Student: The target is the PucR family transcriptional regulator from Priestia megaterium: MLLRQSAGFQENHDLLYHYEKLKEYDKKKELIETLTVYIEENGEGSTAAKKLFIHRNTLSYRLDRIQSITGKDPRKVKDLLELYVALLLSKIS

The starting minibinder is: SSSSSSSSEELRKLKRKLAILKEAIKEAEKLGKKIVDYFSKEDGDENPEEYDEIVEDVVEKLQKIADKIEKQIKELS

Backbone model:
Amino acid sequence: MLLRQSAGFQENHDLLYHYEKLKEYDKKKELIETLTVYIEENGEGSTAAKKLFIHRNTLSYRLDRIQSITGKDPRKVKDLLELYVALLLSKIS
Amino acid sequence: SSSSSSSSEELRKLKRKLAILKEAIKEAEKLGKKIVDYFSKEDGDENPEEYDEIVEDVVEKLQKIADKIEKQIKELS
Repeated sequence: MLLRQSAGFQENHDLLYHYEKLKEYDKKKELIETLTVYIEENGEGSTAAKKLFIHRNTLSYRLDRIQSITGKDPRKVKDLLELYVALLLSKIS
Repeated sequence: SSSSSSSSEELRKLKRKLAILKEAIKEAEKLGKKIVDYFSKEDGDENPEEYDEIVEDVVEKLQKIADKIEKQIKELS
């Protein structure tokens, strides 16, 4: 399915690919909106859930979905920042 | 708008991409620090230097992309 290079410095290209997969899957933009608000709230789940008008369990489920699709756990700071980079790069594509 | 010169259109696209990317770098630096600060507090500030490096790595990756675009602009100018 995917052609994978053994060279490790195409990380931004691979992440943008997985982010675009998230966009394709997420037709109602529910997961993208959740990720965007979660980033805006600095990764703080309680304030993100409140701003989205959802229960914390629903937020947790959506973050799990994002992880399943992208391979990146939004609850880990490095992964969240990589997702943030992908979001920013998608604006220039 | 397109013109009869493909180099002129390509230059305009590159300049637009560079402007957007430069604003993205500023945003990533500011919001990235807030994100890292939050996670550092949740971790009890055990390894604060590791968190500082993460933001720098993100900014460096974006800056490398910006540098490539700047080079392409100079070559077309």

All structures and binding effects here are computed, not measured.

What happens when the first round changes binder glutamate 27 to lysine?

Tutor: The glutamate only grazes target Tyr84 and Leu88. Predicted binding is reduced. Lysine rests against Tyr84, but binder Ile35 shifts and binder Tyr38 loses target Asn42 and Gly43, which may outweigh that gain.

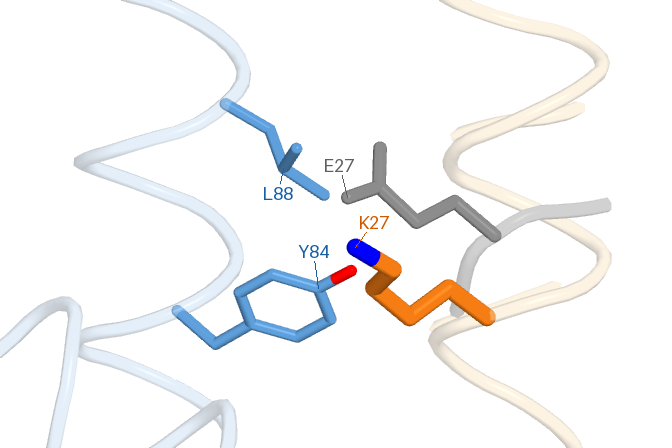
Glutamate 27 to lysine, with the old side chain gray, the new one orange, and target Tyr84 and Leu88 blue. Only one of the repeated predictions is pictured each time, with dashes for its possible hydrogen bonds; the text goes by what most predictions agree on, which may be fewer bonds.

Student: What about tyrosine 38 to arginine, tyrosine 51 to phenylalanine and isoleucine 65 to aspartate?

Tutor: The originals touch the target's Asn42–Glu44 loop, Val77 and Leu89, respectively. Computed binding goes down sharply, and no reliable complex emerges. A charge beside nonpolar Leu89 could be costly, but the mutations aren't separated.

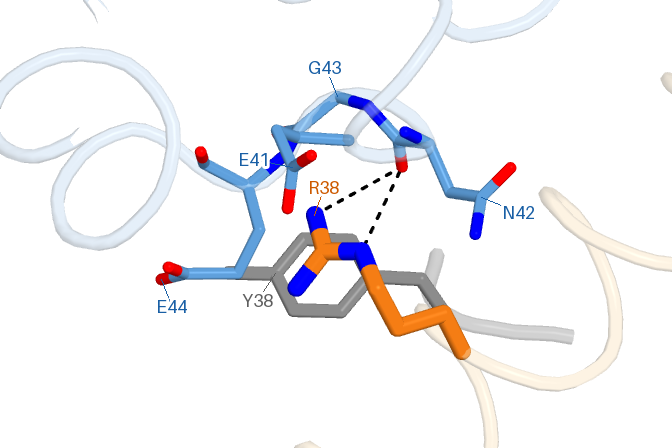
Tyrosine 38 to arginine, beside target Glu41 through Glu44.

Student: And isoleucine 35 to methionine?

Tutor: Isoleucine meets target Asn42 and Leu81. Predicted binding is essentially unchanged. Methionine also reaches target Ile39, Leu80 and Tyr84, but ordering its flexible chain may cancel the benefit.

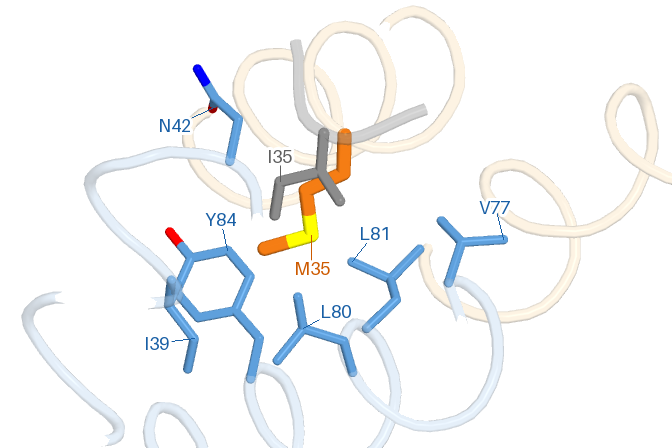
Isoleucine 35 to methionine, with target Ile39, Asn42, Leu80, Leu81 and Tyr84.

Student: How does leucine 62 to isoleucine fare?

Tutor: This second-helix leucine lies against target Leu89. Predicted affinity is lower. Isoleucine touches target Val85 instead and other contacts rearrange, suggesting that shape matters here as well as hydrophobicity.

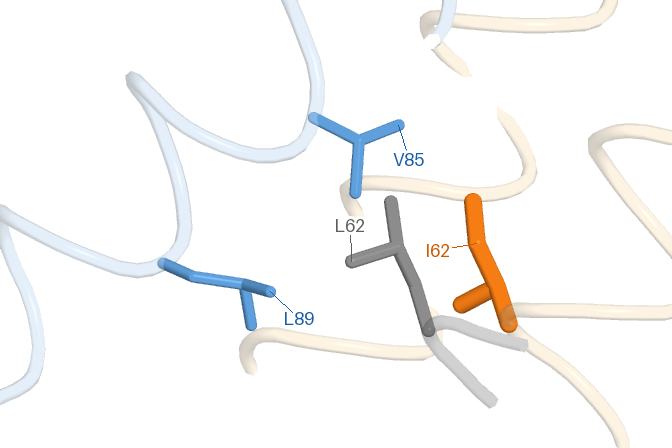
Leucine 62 to isoleucine, near target Val85 and Leu89.

Student: What of phenylalanine 39 to alanine, lysine 61 to glutamate and isoleucine 65 to valine?

Tutor: Phenylalanine nestles among target Gly43, Arg75, Lys76, Val77 and Leu80. Lysine pairs with target Glu11, and isoleucine touches target Leu89. Predicted binding is far weaker, with no trustworthy placement of the binder. Removing the ring is a plausible cause, though not isolated.

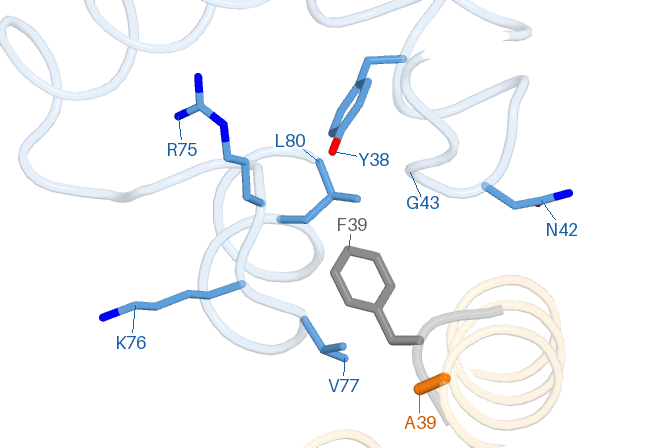
Phenylalanine 39 to alanine, among target Gly43, Arg75, Lys76, Val77 and Leu80.

Student: And isoleucine 20 to glutamine?

Tutor: This first-helix isoleucine touches target Ile92. The variant is expected to be a much stronger binder and becomes the parent sequence. Glutamine still touches Ile92, so contacts don't explain the gain. An amide may suit the target's chain end.

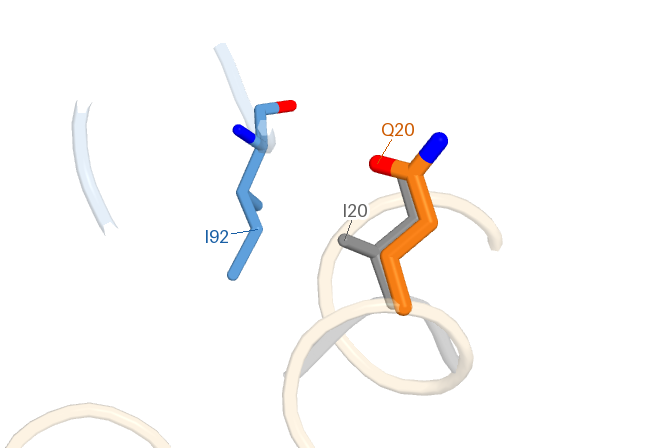
Isoleucine 20 to glutamine, beside target Ile92.

Student: What follows from lysine 17 to leucine, phenylalanine 39 to histidine and lysine 68 to histidine?

Tutor: Binder Lys17 touches target Ile92 and Ser93, the phenylalanine sits between the target's Gly43 and Arg75 loops, and binder Lys68 has no steady partner. Predicted affinity is much lower. Leucine and binder His68 reach the target's N-terminal region. Binder His39 hydrogen-bonds to the target's Asn42 backbone but keeps only Val77 of the ring's former partners, perhaps the costliest change.

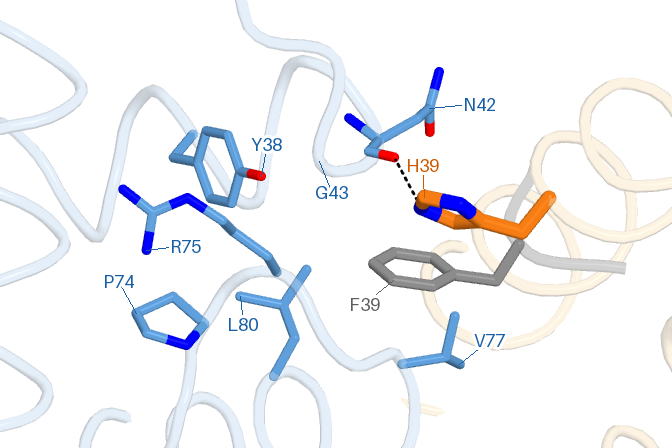
Phenylalanine 39 to histidine, with target Asn42, Gly43, Arg75, Val77 and Leu80.

Student: What does lysine 61 to glutamate do alone?

Tutor: In this parent sequence, lysine forms a salt bridge with target Glu82. Computed binding stays about level. Glutamate finds no lasting partner, so the bridge probably contributes little.

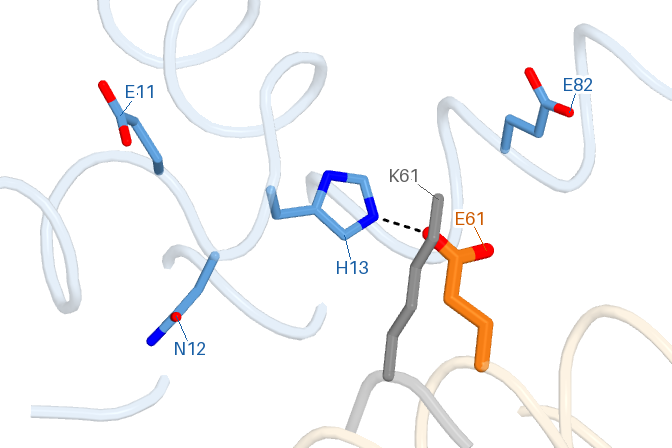
Lysine 61 to glutamate, near target Glu11 and Glu82.

Student: How about alanine 28 to valine, leucine 31 to tyrosine and glutamate 50 to tryptophan?

Tutor: Alanine skims target Tyr84 and Leu88, leucine contacts target Ile39 and Tyr84, and glutamate has no stable contact. Predicted binding is greatly reduced. Valine and tyrosine meet Tyr84, and tryptophan meets target Val77, but the second helix loses packing against target Val85 and Leu89. The added bulk may displace it.

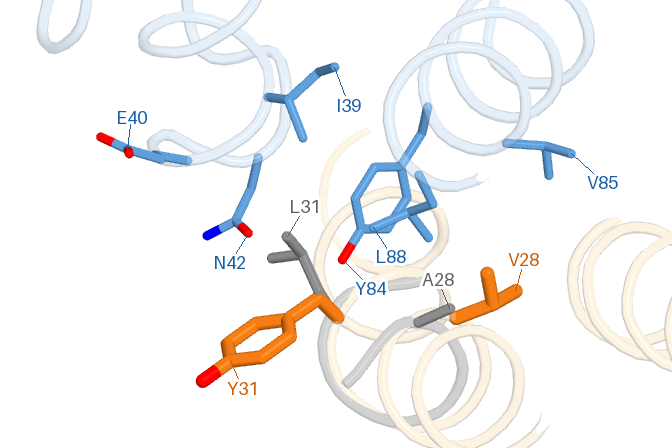
Leucine 31 to tyrosine and alanine 28 to valine, with target Ile39, Tyr84 and Leu88.

Student: And leucine 31 to glutamine?

Tutor: Leucine again starts against target Ile39 and Tyr84. Computed binding goes up, making this the parent sequence. Glutamine keeps both contacts and hydrogen-bonds to the Ile39 backbone and target Asn42, probably satisfying polar groups that leucine cannot.

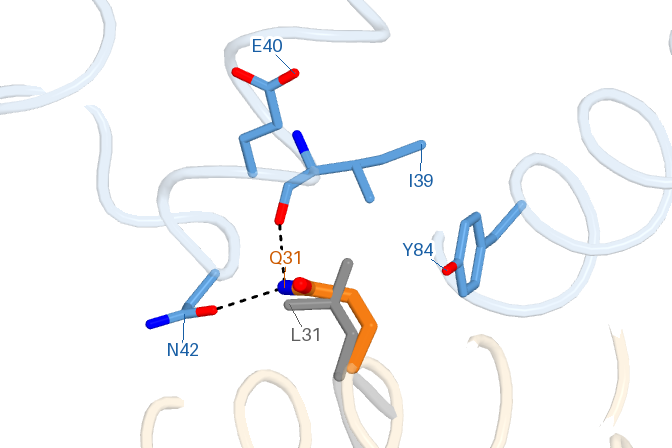
Leucine 31 to glutamine, among target Ile39, Asn42 and Tyr84.

Student: What about alanine 28 to valine by itself?

Tutor: Alanine makes only glancing contact with target Tyr84 and Leu88. Predicted affinity is about the same. Valine settles against Tyr84, but binder Gln31 loses packing with target Ile39, possibly an even trade.

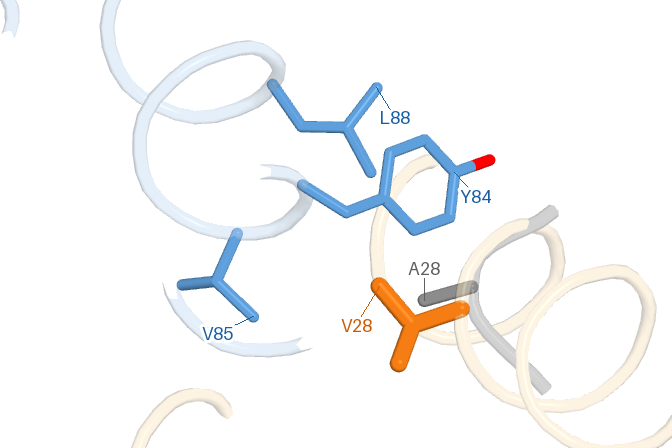
Alanine 28 to valine, near target Tyr84, Val85 and Leu88.

Student: And tyrosine 38 to valine?

Tutor: The binder's tyrosine lies along target Asn42, Gly43 and Glu44. Predicted binding is practically unchanged. Valine retains only Glu44, so the ring appears dispensable.

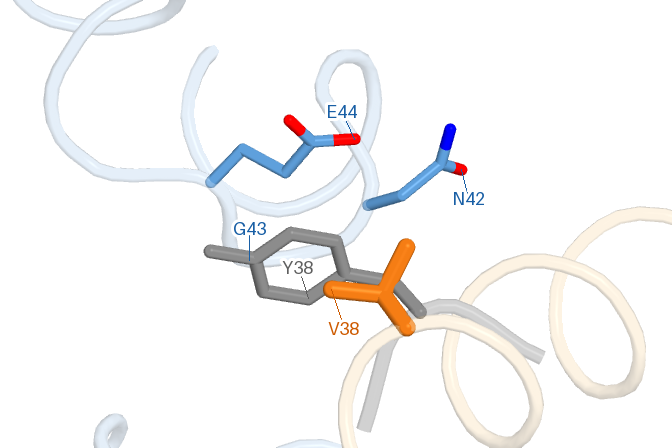
Tyrosine 38 to valine, beside target Asn42, Gly43 and Glu44.

Student: How does the round with leucine 62 to arginine go?

Tutor: Leucine now contacts target Val85 and Leu89. The variant is expected to be a far weaker binder. Arginine keeps only Val85, and binder Gln20 loses a hydrogen bond to the target's Ser93 backbone. Like isoleucine, arginine gives up Leu89, and its charge probably suits this nonpolar patch poorly.

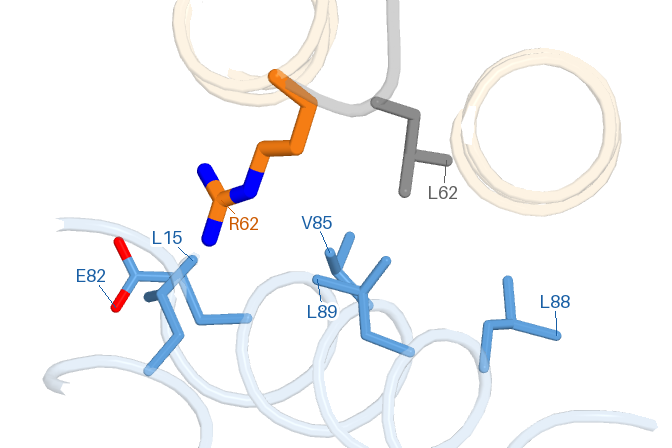
Leucine 62 to arginine, with target Val85 and Leu89.

Student: What about tyrosine 38 to asparagine?

Tutor: Tyrosine still covers the target's Asn42–Glu44 loop. Computed binding hardly moves. Asparagine hydrogen-bonds to the Asn42 backbone, while binder Glu42 approaches the like-charged target Glu44, so gains and losses may balance.

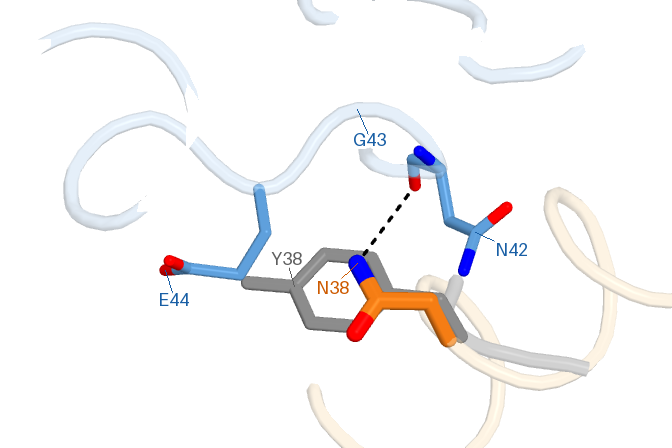
Tyrosine 38 to asparagine, beside target Asn42, Gly43 and Glu44.

Student: And glutamate 27 to lysine, alanine 28 to valine and isoleucine 54 to leucine together?

Tutor: The glutamate's backbone hydrogen-bonds to target Tyr84, alanine brushes target Tyr84 and Leu88, and isoleucine touches target Lys78 and Leu81. Predicted binding is improved, and all three enter the parent sequence. Lysine now meets Leu88, valine meets Tyr84, and leucine meets target Val77 and Lys78. Binder Ala24, Ile35 and Val36 also gain contacts. Alone, in earlier backgrounds, the lysine is unfavorable and the valine neutral, so either the leucine or the combination may be responsible.

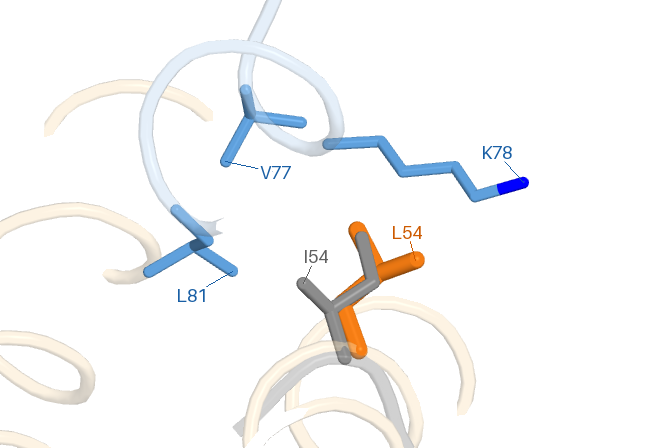
Isoleucine 54 to leucine, near target Val77, Lys78 and Leu81.

Student: What of leucine 21 to arginine, lysine 34 to glutamate and isoleucine 69 to threonine?

Tutor: Leucine touches target Ile92, lysine grazes target Asn42, and isoleucine has no consistent target contact. Predicted binding is weaker. The replacements behave similarly, but binder Lys17 and Gln20 lose target Ser93, and binder Ile35 loses target Leu80, suggesting an indirect cost.

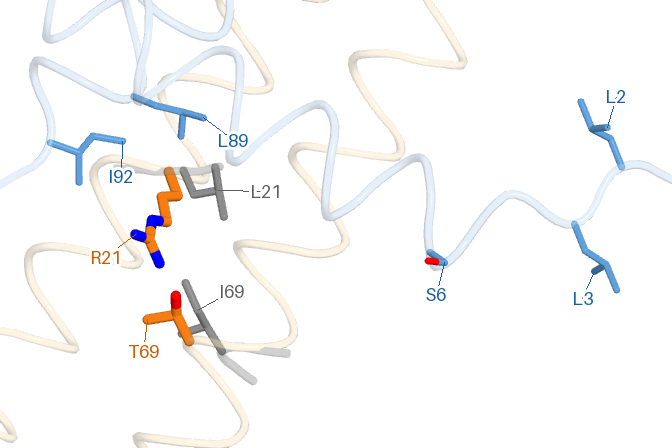
Leucine 21 to arginine and isoleucine 69 to threonine, with target Leu2, Leu3, Leu89 and Ile92.

Student: And leucine 21 to valine?

Tutor: Leucine rests on target Ile92. Predicted affinity holds roughly steady. The shorter valine scarcely reaches Ile92, so that contact seems to matter little.

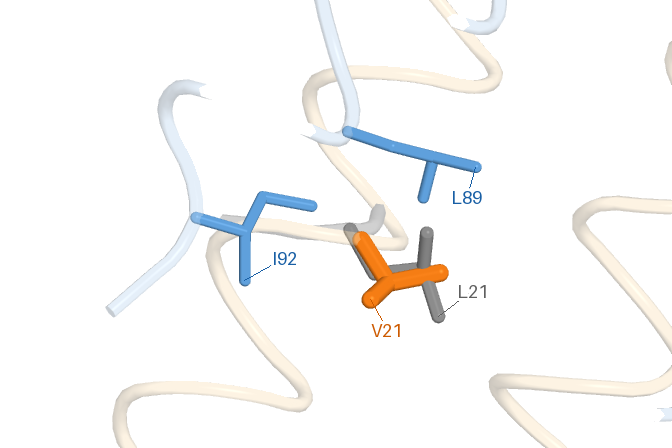
Leucine 21 to valine, near target Leu89 and Ile92.

Student: Which design comes out best, and what does this target want?

Tutor: The best carries Gln20, Lys27, Val28, Gln31 and Leu54. Its interface is confidently modelled, and its predicted binding is far stronger than the starting design's: SSSSSSSSEELRKLKRKLAQLKEAIKKVEKQGKKIVDYFSKEDGDENPEEYDELVEDVVEKLQKIADKIEKQIKELS

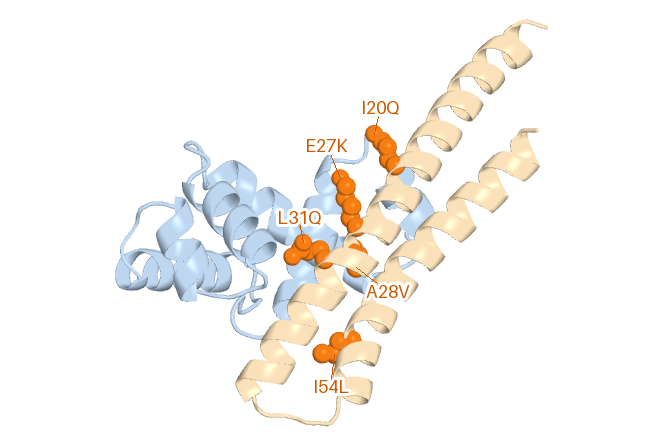
The final complex, with the target pale blue, the binder pale orange and the changed side chains as orange spheres.

Tutor: The predictions favor nonpolar side chains along the target helix from Val77 to Leu89, supplied by binder Ala24, Val28, Ile35, Leu54, Val58, Leu62 and Ile65. Leucine is preferred at 62 over isoleucine or arginine. Binder Phe39 appears to anchor between two target loops, although it is only ever changed alongside other residues.

At the margins they favor glutamine: at binder position 20, near target Ile92 and Ser93, and at 31, where it both packs and hydrogen-bonds. Binder Lys27, Val28 and Leu54 are supported as a set, while positions 21, 35, 38 and 61 tolerate some substitution.

They argue against charges facing target Leu89 and, less certainly, against replacing binder Phe39 or adding large rings at binder positions 31 and 50. Extra contacts alone do not guarantee higher predicted affinity.